The surface to be covered here is greasy in the middle and positively charged around the edge. A binder has to bury oily side chains against the center while offering the lysines and arginines at the rim something they can pair with. The target is a DUF4336 domain-containing protein from Myxococcota, and the binder is a 63-residue minibinder made of two helices.

Target sequence: MLRRLDQSLWVAEDTLKVGFLRFPVRSPVVRLEDGGLLLFSPLPSVEREADEIRALGEVRAIVAPNLLHHLGLSPAARLFPGARLFGARGLREKRPDVTFTGVLDGAPDPLWSAEFDQAAAFGMPKLEETVFFHRPSRTLFVWDLCFHIAQSEHLPTRLFMRLNGAYGRFGPSRIARSMMRDRAAVRASVDRMLAWAPERIVVAHGDVVERGGRDALQGAFERVL

Starting binder sequence: DDDDDDDDDDEAEAVLRDIFSEMERELLKEIEENGDEEALELLLQVPPESEKFLRFFKRNFSN

The two are predicted to dock like this:
């Protein structure tokens, strides 16, 4: 079931099992001003929301925003065969079974450039994450760069996230920090996100930052960078 | 041959292994102090599940 966050922004939400861990997962759905839809990081369970998504409009593009968030690509492509597929740099090599029509490489595609800013989180080549700022809703989308697991009832997940420095607060995990090969490049990317002055931050994993997104982002990276 | 990828894998993998090692230590402490049956069951899962997760991690963070 889609949850509406703003006039043209919905999210699909689920729990992803990875080994004995249970990760909360979220996939934004955006309706463009012309009525077309963008699906970001569709979940493996995307079929559950397929009818709701179709009721919102025609899916124009499906976006895999980093090297990890690709598990829902094939299900989504089957459900929405007219959609263009965009993926992080390097994802074509990981998923030779998927035909990508575009690569996320800095500049926004004309399909969404009127309503989005984007930035590649350079300096973290194992993620190749692209973050997106949806200007109409003043919402920043992040994927694995930051977590916001405020609570978990699942003991193994809670313990793992706490030891990973990713529990109870918004910010980069210990694992994410270990992937920062070029900290100056990461800082430049964070400065771009701060300049967008987000109100809301939609994380893939954990609770949405509903307000004060810029300050939350600044605080999250202040001690890391 | 991408040296940055290899370096990232090694460091991130080392952090992940350290997290699992600390999970085992904390669960052992819970068992010793409280006799926690749930902690015991979870501790028995950590070695096999951590190897599965590390294999998943290497597959998804490597070329």
């Amino acid at each position: 079931m889609l949850r509406r966050l703003d006039q043209s922004l919905w999210v699909a939400e689920d729990t992803l099992k990875v080994g004995f861990l249970r990760f909360p997962v979220r996939s934004p759905v955006v309706r463009l001003e012309d009525g077309g839809l963008l699906l970001f990081s569709p979940l493996p369970s995307v079929e559950r929301e397929a009818d709701e998504i179709r009721a919102l409009g025609e899916v124009r593009a499906i976006v895999a925003p980093n090297l990890l968030h690709h598990l829902g690509l094939s299900p989504a492509a089957r459900l929405f065969p007219g959609a263009r597929l965009f993926g992080a740099r390097g994802l074509r090599e990981k998923r030779p079974d998927v035909t990508f029509t575009g690569v996320l490489d800095g500049a926004p595609d004309p399909l969404w450039s009127a309503e989005f800013d984007q930035a590649a989180a350079f300096g973290m080549p194992k993620l190749e994450e692209t973050v997106f700022f949806h200007r109409p809703s003043r919402t920043l989308f992040v994927w694995d760069l930051c977590f916001h697991i405020a609570q978990s009832e699942h003991l193994p997940t809670r313990l793992f996230m706490r030891l990973n420095g990713a529990y109870g607060r918004f910010g980069p995990s210990r694992i994410a920090r270990s992937m920062m090969r070029d900290r100056a490049a990461v800082r430049a990317s964070v400065d771009r996100m701060l300049a967008w002055a987000p109100e809301r931050i939609v994380v893939a994993h954990g609770d949405v930052v509903e307000r004060g997104g810029r300050d939350a982002l600044q605080g999250a990276f202040e001690r890391v960078l | 041959d991408d040296d940055d990828d290899d370096d990232d894998d090694d460091e991130a993998e080392a952090v992940l292994r350290d997290i699992f090692s600390e999970m085992e230590r904390e669960l052992l402490k819970e068992i010793e102090e409280n006799g926690d049956e749930e902690a015991l069951e979870l501790l028995l899962q950590v070695p096999p599940e951590s190897e599965k997760f590390l294999r998943f991690f290497k597959r998804n963070f490597s070329n």

Everything here, structures and outcomes alike, comes from computer models; none of it has been measured in a laboratory.

On the target, Val18, Phe20, Leu21, Leu155, Pro156, Leu159, Phe160, Leu163, Ile175 and Met179 supply the greasy surface, with Lys94, Lys126, Arg162, Arg174 and Arg181 around it. The binder's first helix opened with a run of aspartates near Lys126 and Arg181, then laid Leu16, Ile19, Phe20 and Met23 across the region around Phe160. Its second helix brought Leu42, Val46 and Phe53 to the remaining greasy surface, and its far end lay near Lys94 and Lys126. This design was the first baseline.

The first round combined D8E, F20Y, E26D and N60Y. In the baseline, the binder's Asp8 lay against Lys126 and Arg181, with a salt bridge to the latter. Its Phe20 packed on the target's Phe20 and Phe160, Glu26 grazed Leu159 and Leu163, and Asn60 made a backbone hydrogen bond to Lys94. The variant was a far poorer predicted binder, and the baseline stood. The model found no reliable placement for it, so there were no new contacts to read. One possible factor is the polar hydroxyl that F20Y brought to an oily contact.

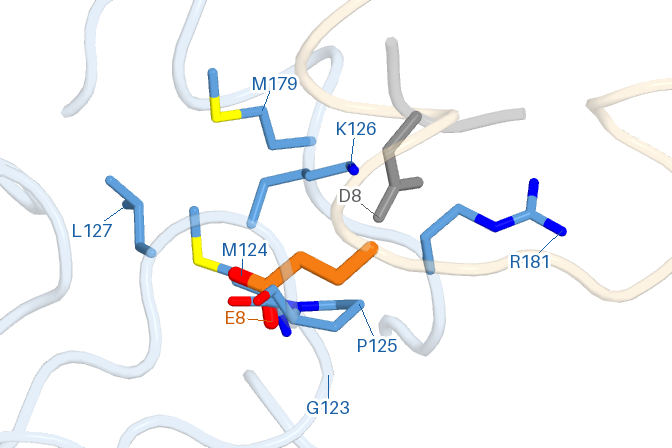
D8E, with the old side chain in gray, the new one in orange and target residues including Lys126, Met179 and Arg181 in blue; the variant is laid onto the earlier design's pose. Each close-up shows one of several predicted models, with close polar atoms joined by dashes; some don't hold up in repeat predictions, and the text doesn't count them.

Next came D9T, E49Q and E51D. Asp9 had a salt bridge with Lys126, Glu49 packed on the target's Phe20 and hydrogen-bonded to its backbone, and Glu51 touched nothing steadily. This trio made a poorer predicted binder, and none of it was kept. Thr9 had no steady contact, Gln49 still packed on Phe20 but without the hydrogen bond, and Asp51 remained idle. Losing the charge opposite Lys126 may have contributed.

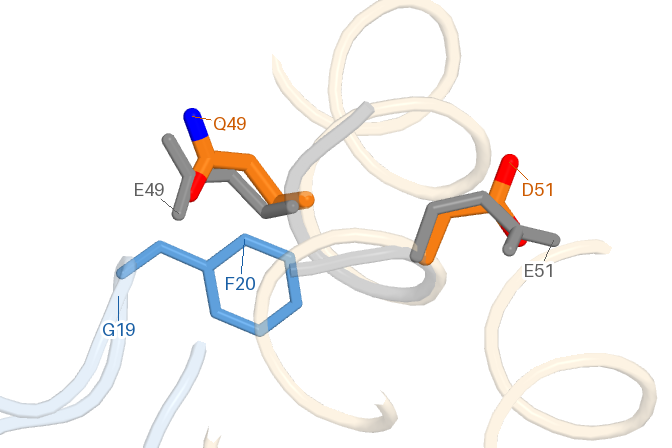
E49Q and E51D beside the target's Gly19 and Phe20.

The third round tested E32V, E49Q and F61L. Glu32 had no steady contact and Glu49 was as before, while Phe61 packed on Leu68 and Met179 and made a backbone hydrogen bond to Lys126. The predicted binding was far poorer, so the baseline was unchanged. With no dependable pose, the contacts cannot say which change did the damage.

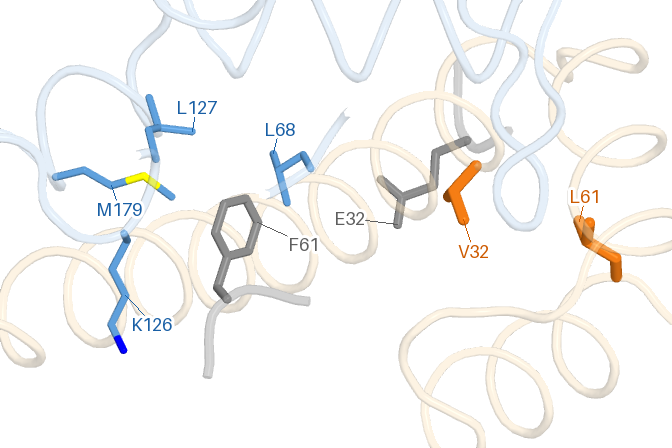
F61L and E32V, laid onto the earlier design's pose, with the target's Leu68, Lys126, Leu127 and Met179.

A12R and F61E were then paired. The binder's small Ala12 sat against Met179, which Phe61 also touched. Again the result was a far poorer predicted binder, and the baseline held. No trustworthy pose emerged, but both changes put a charge where the old residue had met an oily methionine, a plausible reason for trouble.

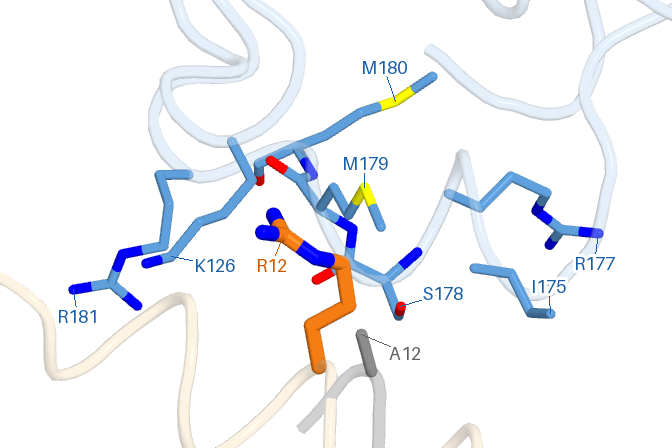
A12R, laid onto the earlier design's pose, near the target's Ile175, Ser178, Met179 and Arg181.

Round five brought L42A, F53M and N60E. Leu42 packed on the target's Phe20, Leu155 and Pro156; Phe53 on Val18, Leu21 and Phe160; and Asn60 had its backbone hydrogen bond to Lys94. Together they gave a better predicted binder, and all three were carried into a new baseline. Ala42 kept only Pro156, while Met53 now met Gly19, Phe20 and Leu21. Glu60 kept the backbone bond and added a salt bridge to Lys94, a hydrogen bond to His70 and packing on Leu68. Elsewhere Met23 gained Pro156 and Gln45 gained Phe20, while Asp8 lost its packing on Lys126 and Glu49 its hydrogen bond. The new opposite charge facing Lys94 probably helped, though the round does not isolate it.

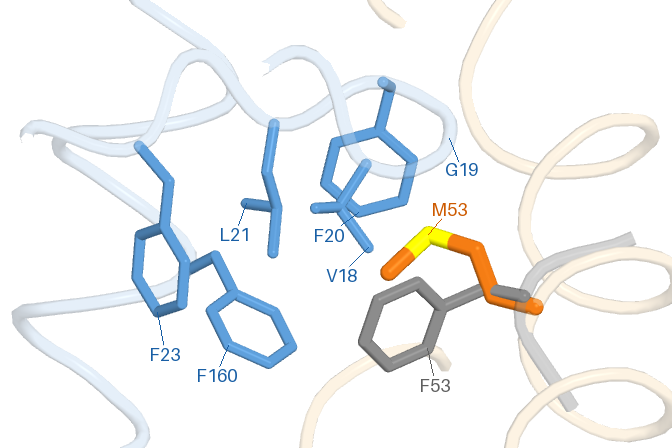
F53M among the target's Val18, Gly19, Phe20, Leu21 and Phe160.

E11D, V15I, L16M and E60I followed. Glu11 grazed Ser178, Val15 packed on Arg174 and Ile175, Leu16 packed on Phe160, and Glu60 held Lys94 and His70. The combination was predicted to bind far less well, and the baseline stayed. Asp11 and Ile15 reproduced the old contacts, but Met16 moved from Phe160 to Ile175, Ile60 touched nothing steadily, and Gln45 lost the target's Phe20. An uncharged isoleucine cannot pair with Lys94, which likely accounts for part of the loss.

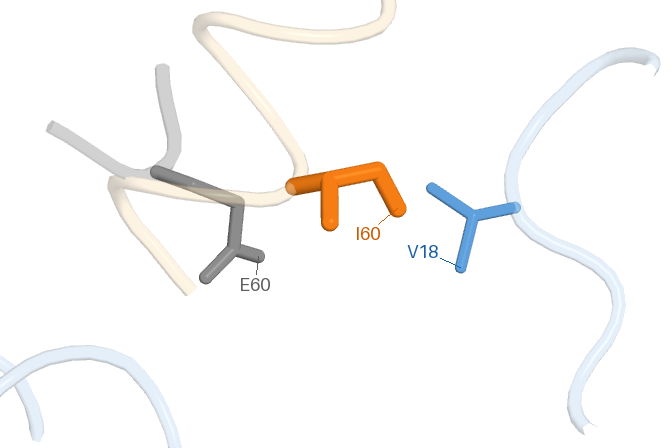
E60I near the target's Val18, with the old binder laid onto the new pose.

The seventh round joined D9T to E11R. Asp9 had its salt bridge with Lys126, and Glu11 only grazed Ser178. This pair was a better predicted binder and became the baseline. Thr9 merely brushed Lys126, but Arg11's side chain formed a hydrogen bond to the backbone of Ser178. That bond, within reach of a longer side chain, may have outweighed the lost salt bridge.

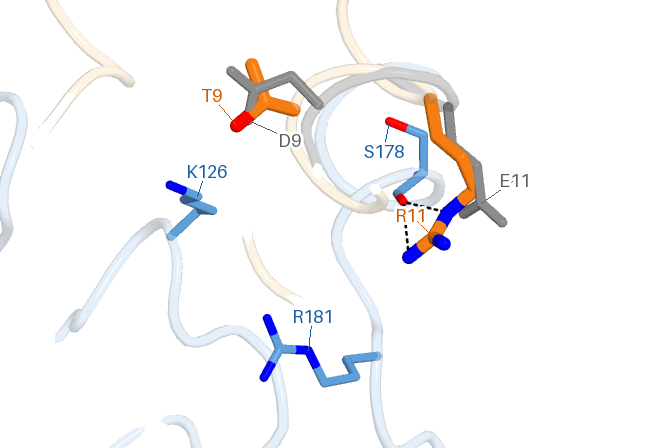
D9T and E11R beside the target's Lys126, Ser178 and Arg181.

V15D and F61I were tried next. Val15 packed on Arg174 and Ile175; Phe61 packed on Leu68, Lys126 and Met179 and kept its backbone hydrogen bond to Lys126. The outcome was a far poorer predicted binder, leaving the baseline in place. The pose could not be trusted. A charged aspartate is a poor match for oily Ile175, which may have mattered, but F61I was not separated from it.

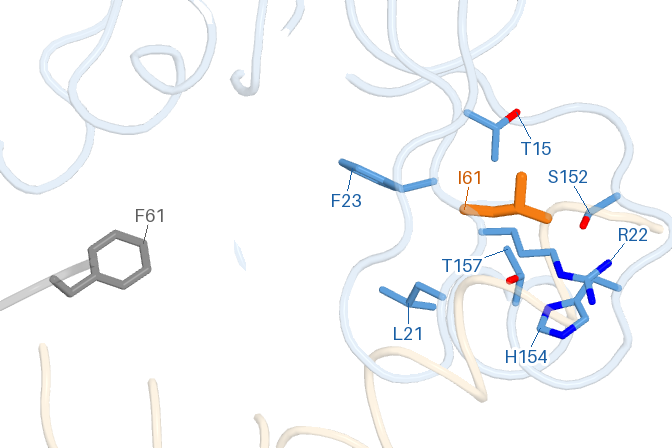
F61I, laid onto the earlier design's pose, with target residues including Leu21, Phe23, His154 and Thr157.

Round nine held D8E, T9Y, M23I and E38L. Asp8 had its salt bridge with Arg181, Thr9 brushed Lys126, Met23 packed on Phe20, Pro156, Leu159, Phe160 and Leu163, and Glu38 packed on Leu155. Predicted binding was about the same, so the baseline was retained. Glu8 kept the salt bridge, Tyr9 still only brushed Lys126, Ile23 lost Pro156 and Leu163, and Leu38 scarcely met Leu155. Glu49 gained a salt bridge to Lys17, while Ile19 lost Ile175 and Glu26 lost Leu159. These gains and losses may roughly have balanced.

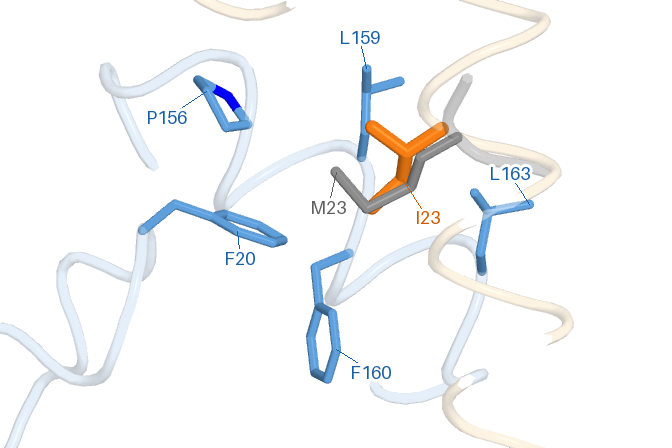
M23I among the target's Phe20, Pro156, Leu159, Phe160 and Leu163.

D8I, E49Q, F61L and S62T came next. Asp8 was still paired with Arg181, Glu49 packed on Gly19 and Phe20, Phe61 had its packing and backbone bond, and Ser62 was idle. The set was a better predicted binder, and all four changes joined the baseline. Ile8 packed on Pro125, Lys126, Met179 and Arg181. Gln49 gained a side-chain hydrogen bond to the backbone of Phe20. Leu61 kept only the backbone bond to Lys126, which Thr62 now brushed. Asp4 lost a backbone bond to Arg181, and Gln45 lost Phe20. An oily side chain suits Pro125 and Met179, so D8I is a reasonable, unproven contributor.

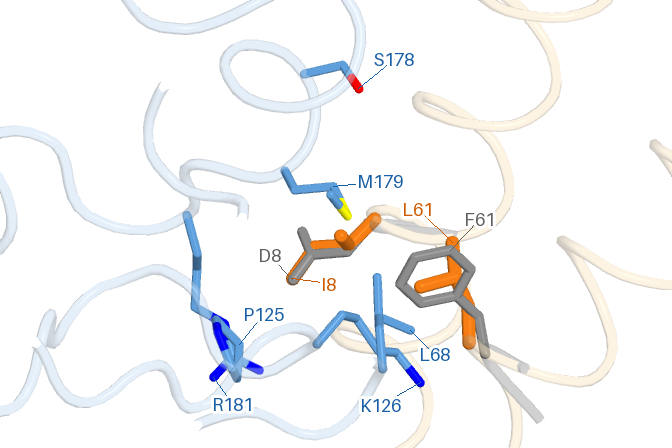
D8I and F61L with the target's Leu68, Pro125, Lys126, Met179 and Arg181.

L16F, I19V and M53F made up the following round. Leu16 packed on Phe160; Ile19 on Phe160, Leu163, Asn164 and Ile175; and Met53 on Val18, Gly19, Phe20 and Leu21. Predicted binding fell by a large margin, and the baseline remained. Phe16 kept Phe160 and added Ile175, but Val19 lost Asn164 and Ile175, and Phe53 lost Gly19 and Phe20. Valine's smaller size probably explains the thinner contact at 19.

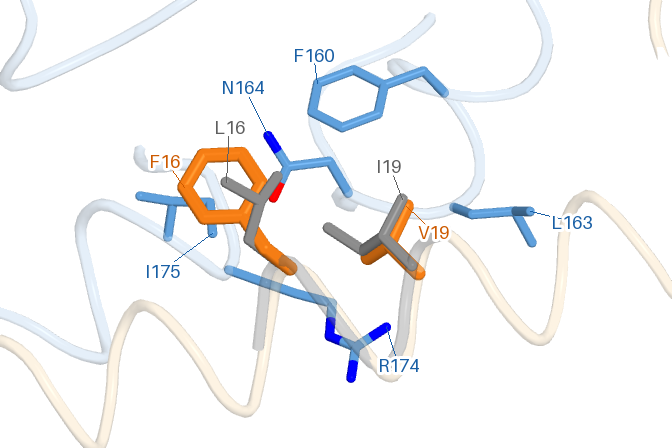
L16F and I19V near the target's Phe160, Leu163, Asn164, Arg174 and Ile175.

The twelfth round carried I19N, E26Q and E60P. Ile19 was in its oily setting, Glu26 packed on Leu159 with a salt bridge to Arg162, and Glu60 held Lys94 and His70. This was a far poorer predicted binder, and nothing was adopted. No firm pose came back. Polar asparagine is an unlikely fit against Phe160 and Leu163, though the other two changes also removed charges that faced basic residues.

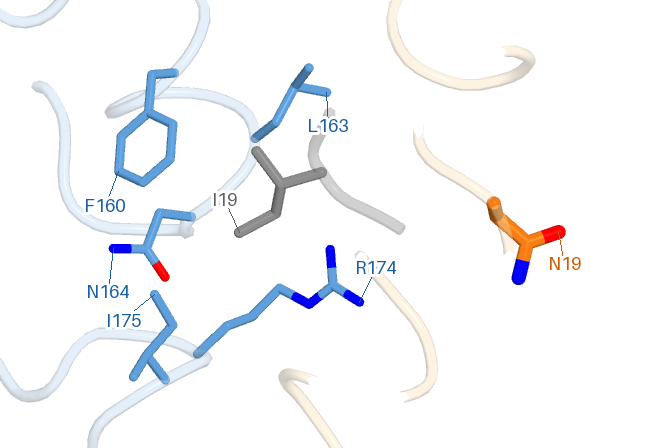
I19N, laid onto the earlier design's pose, with the target's Phe160, Leu163, Asn164 and Ile175.

D4E and D5S were paired at the start of the first helix. Asp4 packed on Arg181, while Asp5 packed on Lys126 and formed a salt bridge with Arg181. The two versions were predicted to bind about equally well, so the baseline was not replaced. Glu4 kept its contact, while Ser5 only brushed Lys126 and lost the salt bridge. That single charge pair may count for little here.

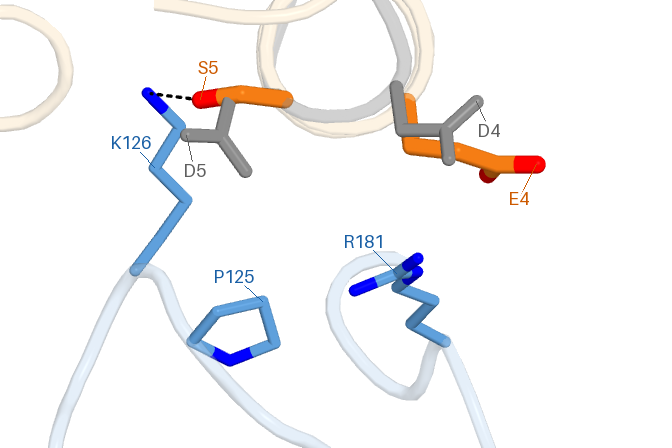
D4E and D5S beside the target's Pro125, Lys126 and Arg181.

Round fourteen put together L16D, F20A, E26D and L61I. Leu16 packed on Phe160, the binder's Phe20 on the target's Phe20 and Phe160, Glu26 on Leu159 with its salt bridge to Arg162, and Leu61 had the backbone bond to Lys126. The variant was a far poorer predicted binder, and the baseline survived. It gave no usable pose. Placing a charge at 16 and shrinking the aromatic at 20 would both be expected to weaken contact with Phe160.

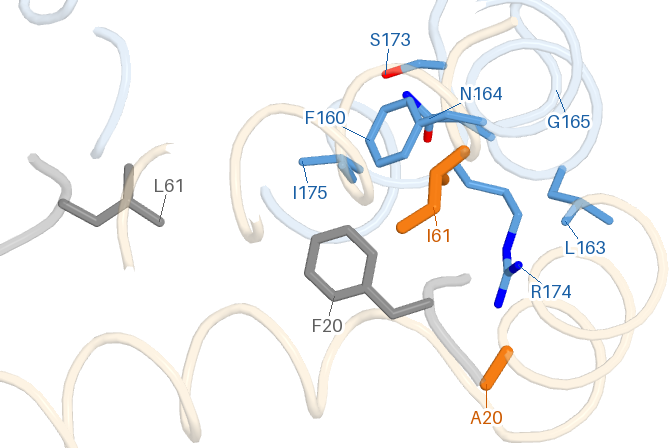
F20A and L61I, laid onto the earlier design's pose, with target residues including Phe160, Leu163, Arg174 and Ile175.

The last round was I8H, E38F, A39F and Q49R. Ile8 packed on Pro125, Lys126, Met179 and Arg181; Glu38 on Leu155, which Ala39 grazed; and Gln49 packed on Gly19 and Phe20 with its hydrogen bond to the latter's backbone. Predicted binding was far poorer, and the baseline was kept. With four changes and no reliable pose, the contacts do not reveal the cause.

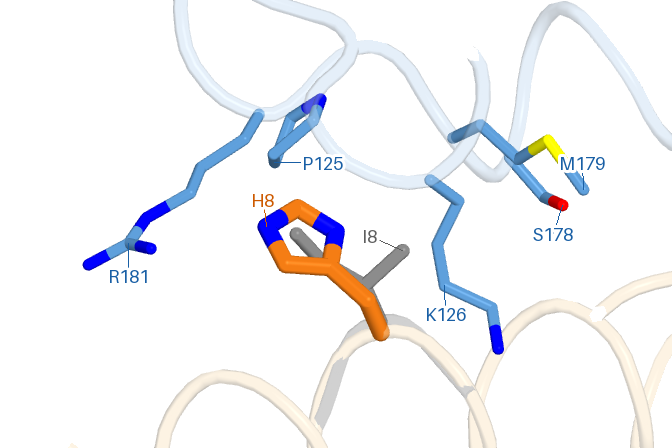
I8H near the target's Pro125, Lys126, Ser178, Met179 and Arg181.

The overall best was therefore the design from the tenth round, carrying D8I, D9T, E11R, L42A, E49Q, F53M, N60E, F61L and S62T. It was a far better predicted binder than the starting design.

Final binder sequence: DDDDDDDITDRAEAVLRDIFSEMERELLKEIEENGDEEALEALLQVPPQSEKMLRFFKRELTN

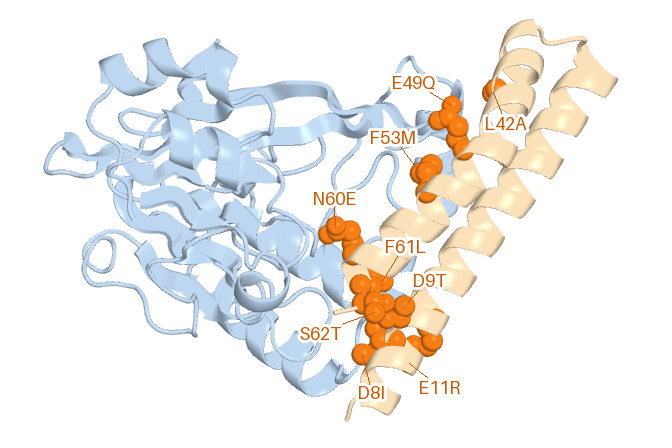
The whole final complex, with the target in pale blue, the binder in pale orange and side chains that differ from the start as orange spheres.

For this target, the predictions favor an oily core on the first helix: Leu16, Ile19 and Phe20 against Phe160 and its neighbors, with Val15 on Ile175. Every round that altered 16, 19 or 20 did far worse, although always alongside other changes. Position 23 looks more forgiving, since isoleucine appeared there in a round that broke even. Position 8 accepted either acid, but the best design has isoleucine there.

Around that core, the predictions favor groups that answer the target's polar and charged features: Arg11 for the backbone of Ser178, Asp18 for Arg174, Glu26 for Arg162, and Glu60 for Lys94 and His70. Replacing Glu60 with isoleucine or proline coincided with large losses. On the second helix, Met53 and Gln49 suit the stretch around Gly19 and Phe20. The evidence for Gln49 is mixed, because it also appeared in two losing rounds. Leu61 has a similar history, with one losing round and one winning one, and its remaining contact comes from its backbone.

What to avoid, on this evidence, is charge or added polarity in the oily center, a bulky charged residue in place of Ala12, and loss of the acid facing Lys94. Most changes were tested in groups, so these are leanings to test one at a time, not settled rules.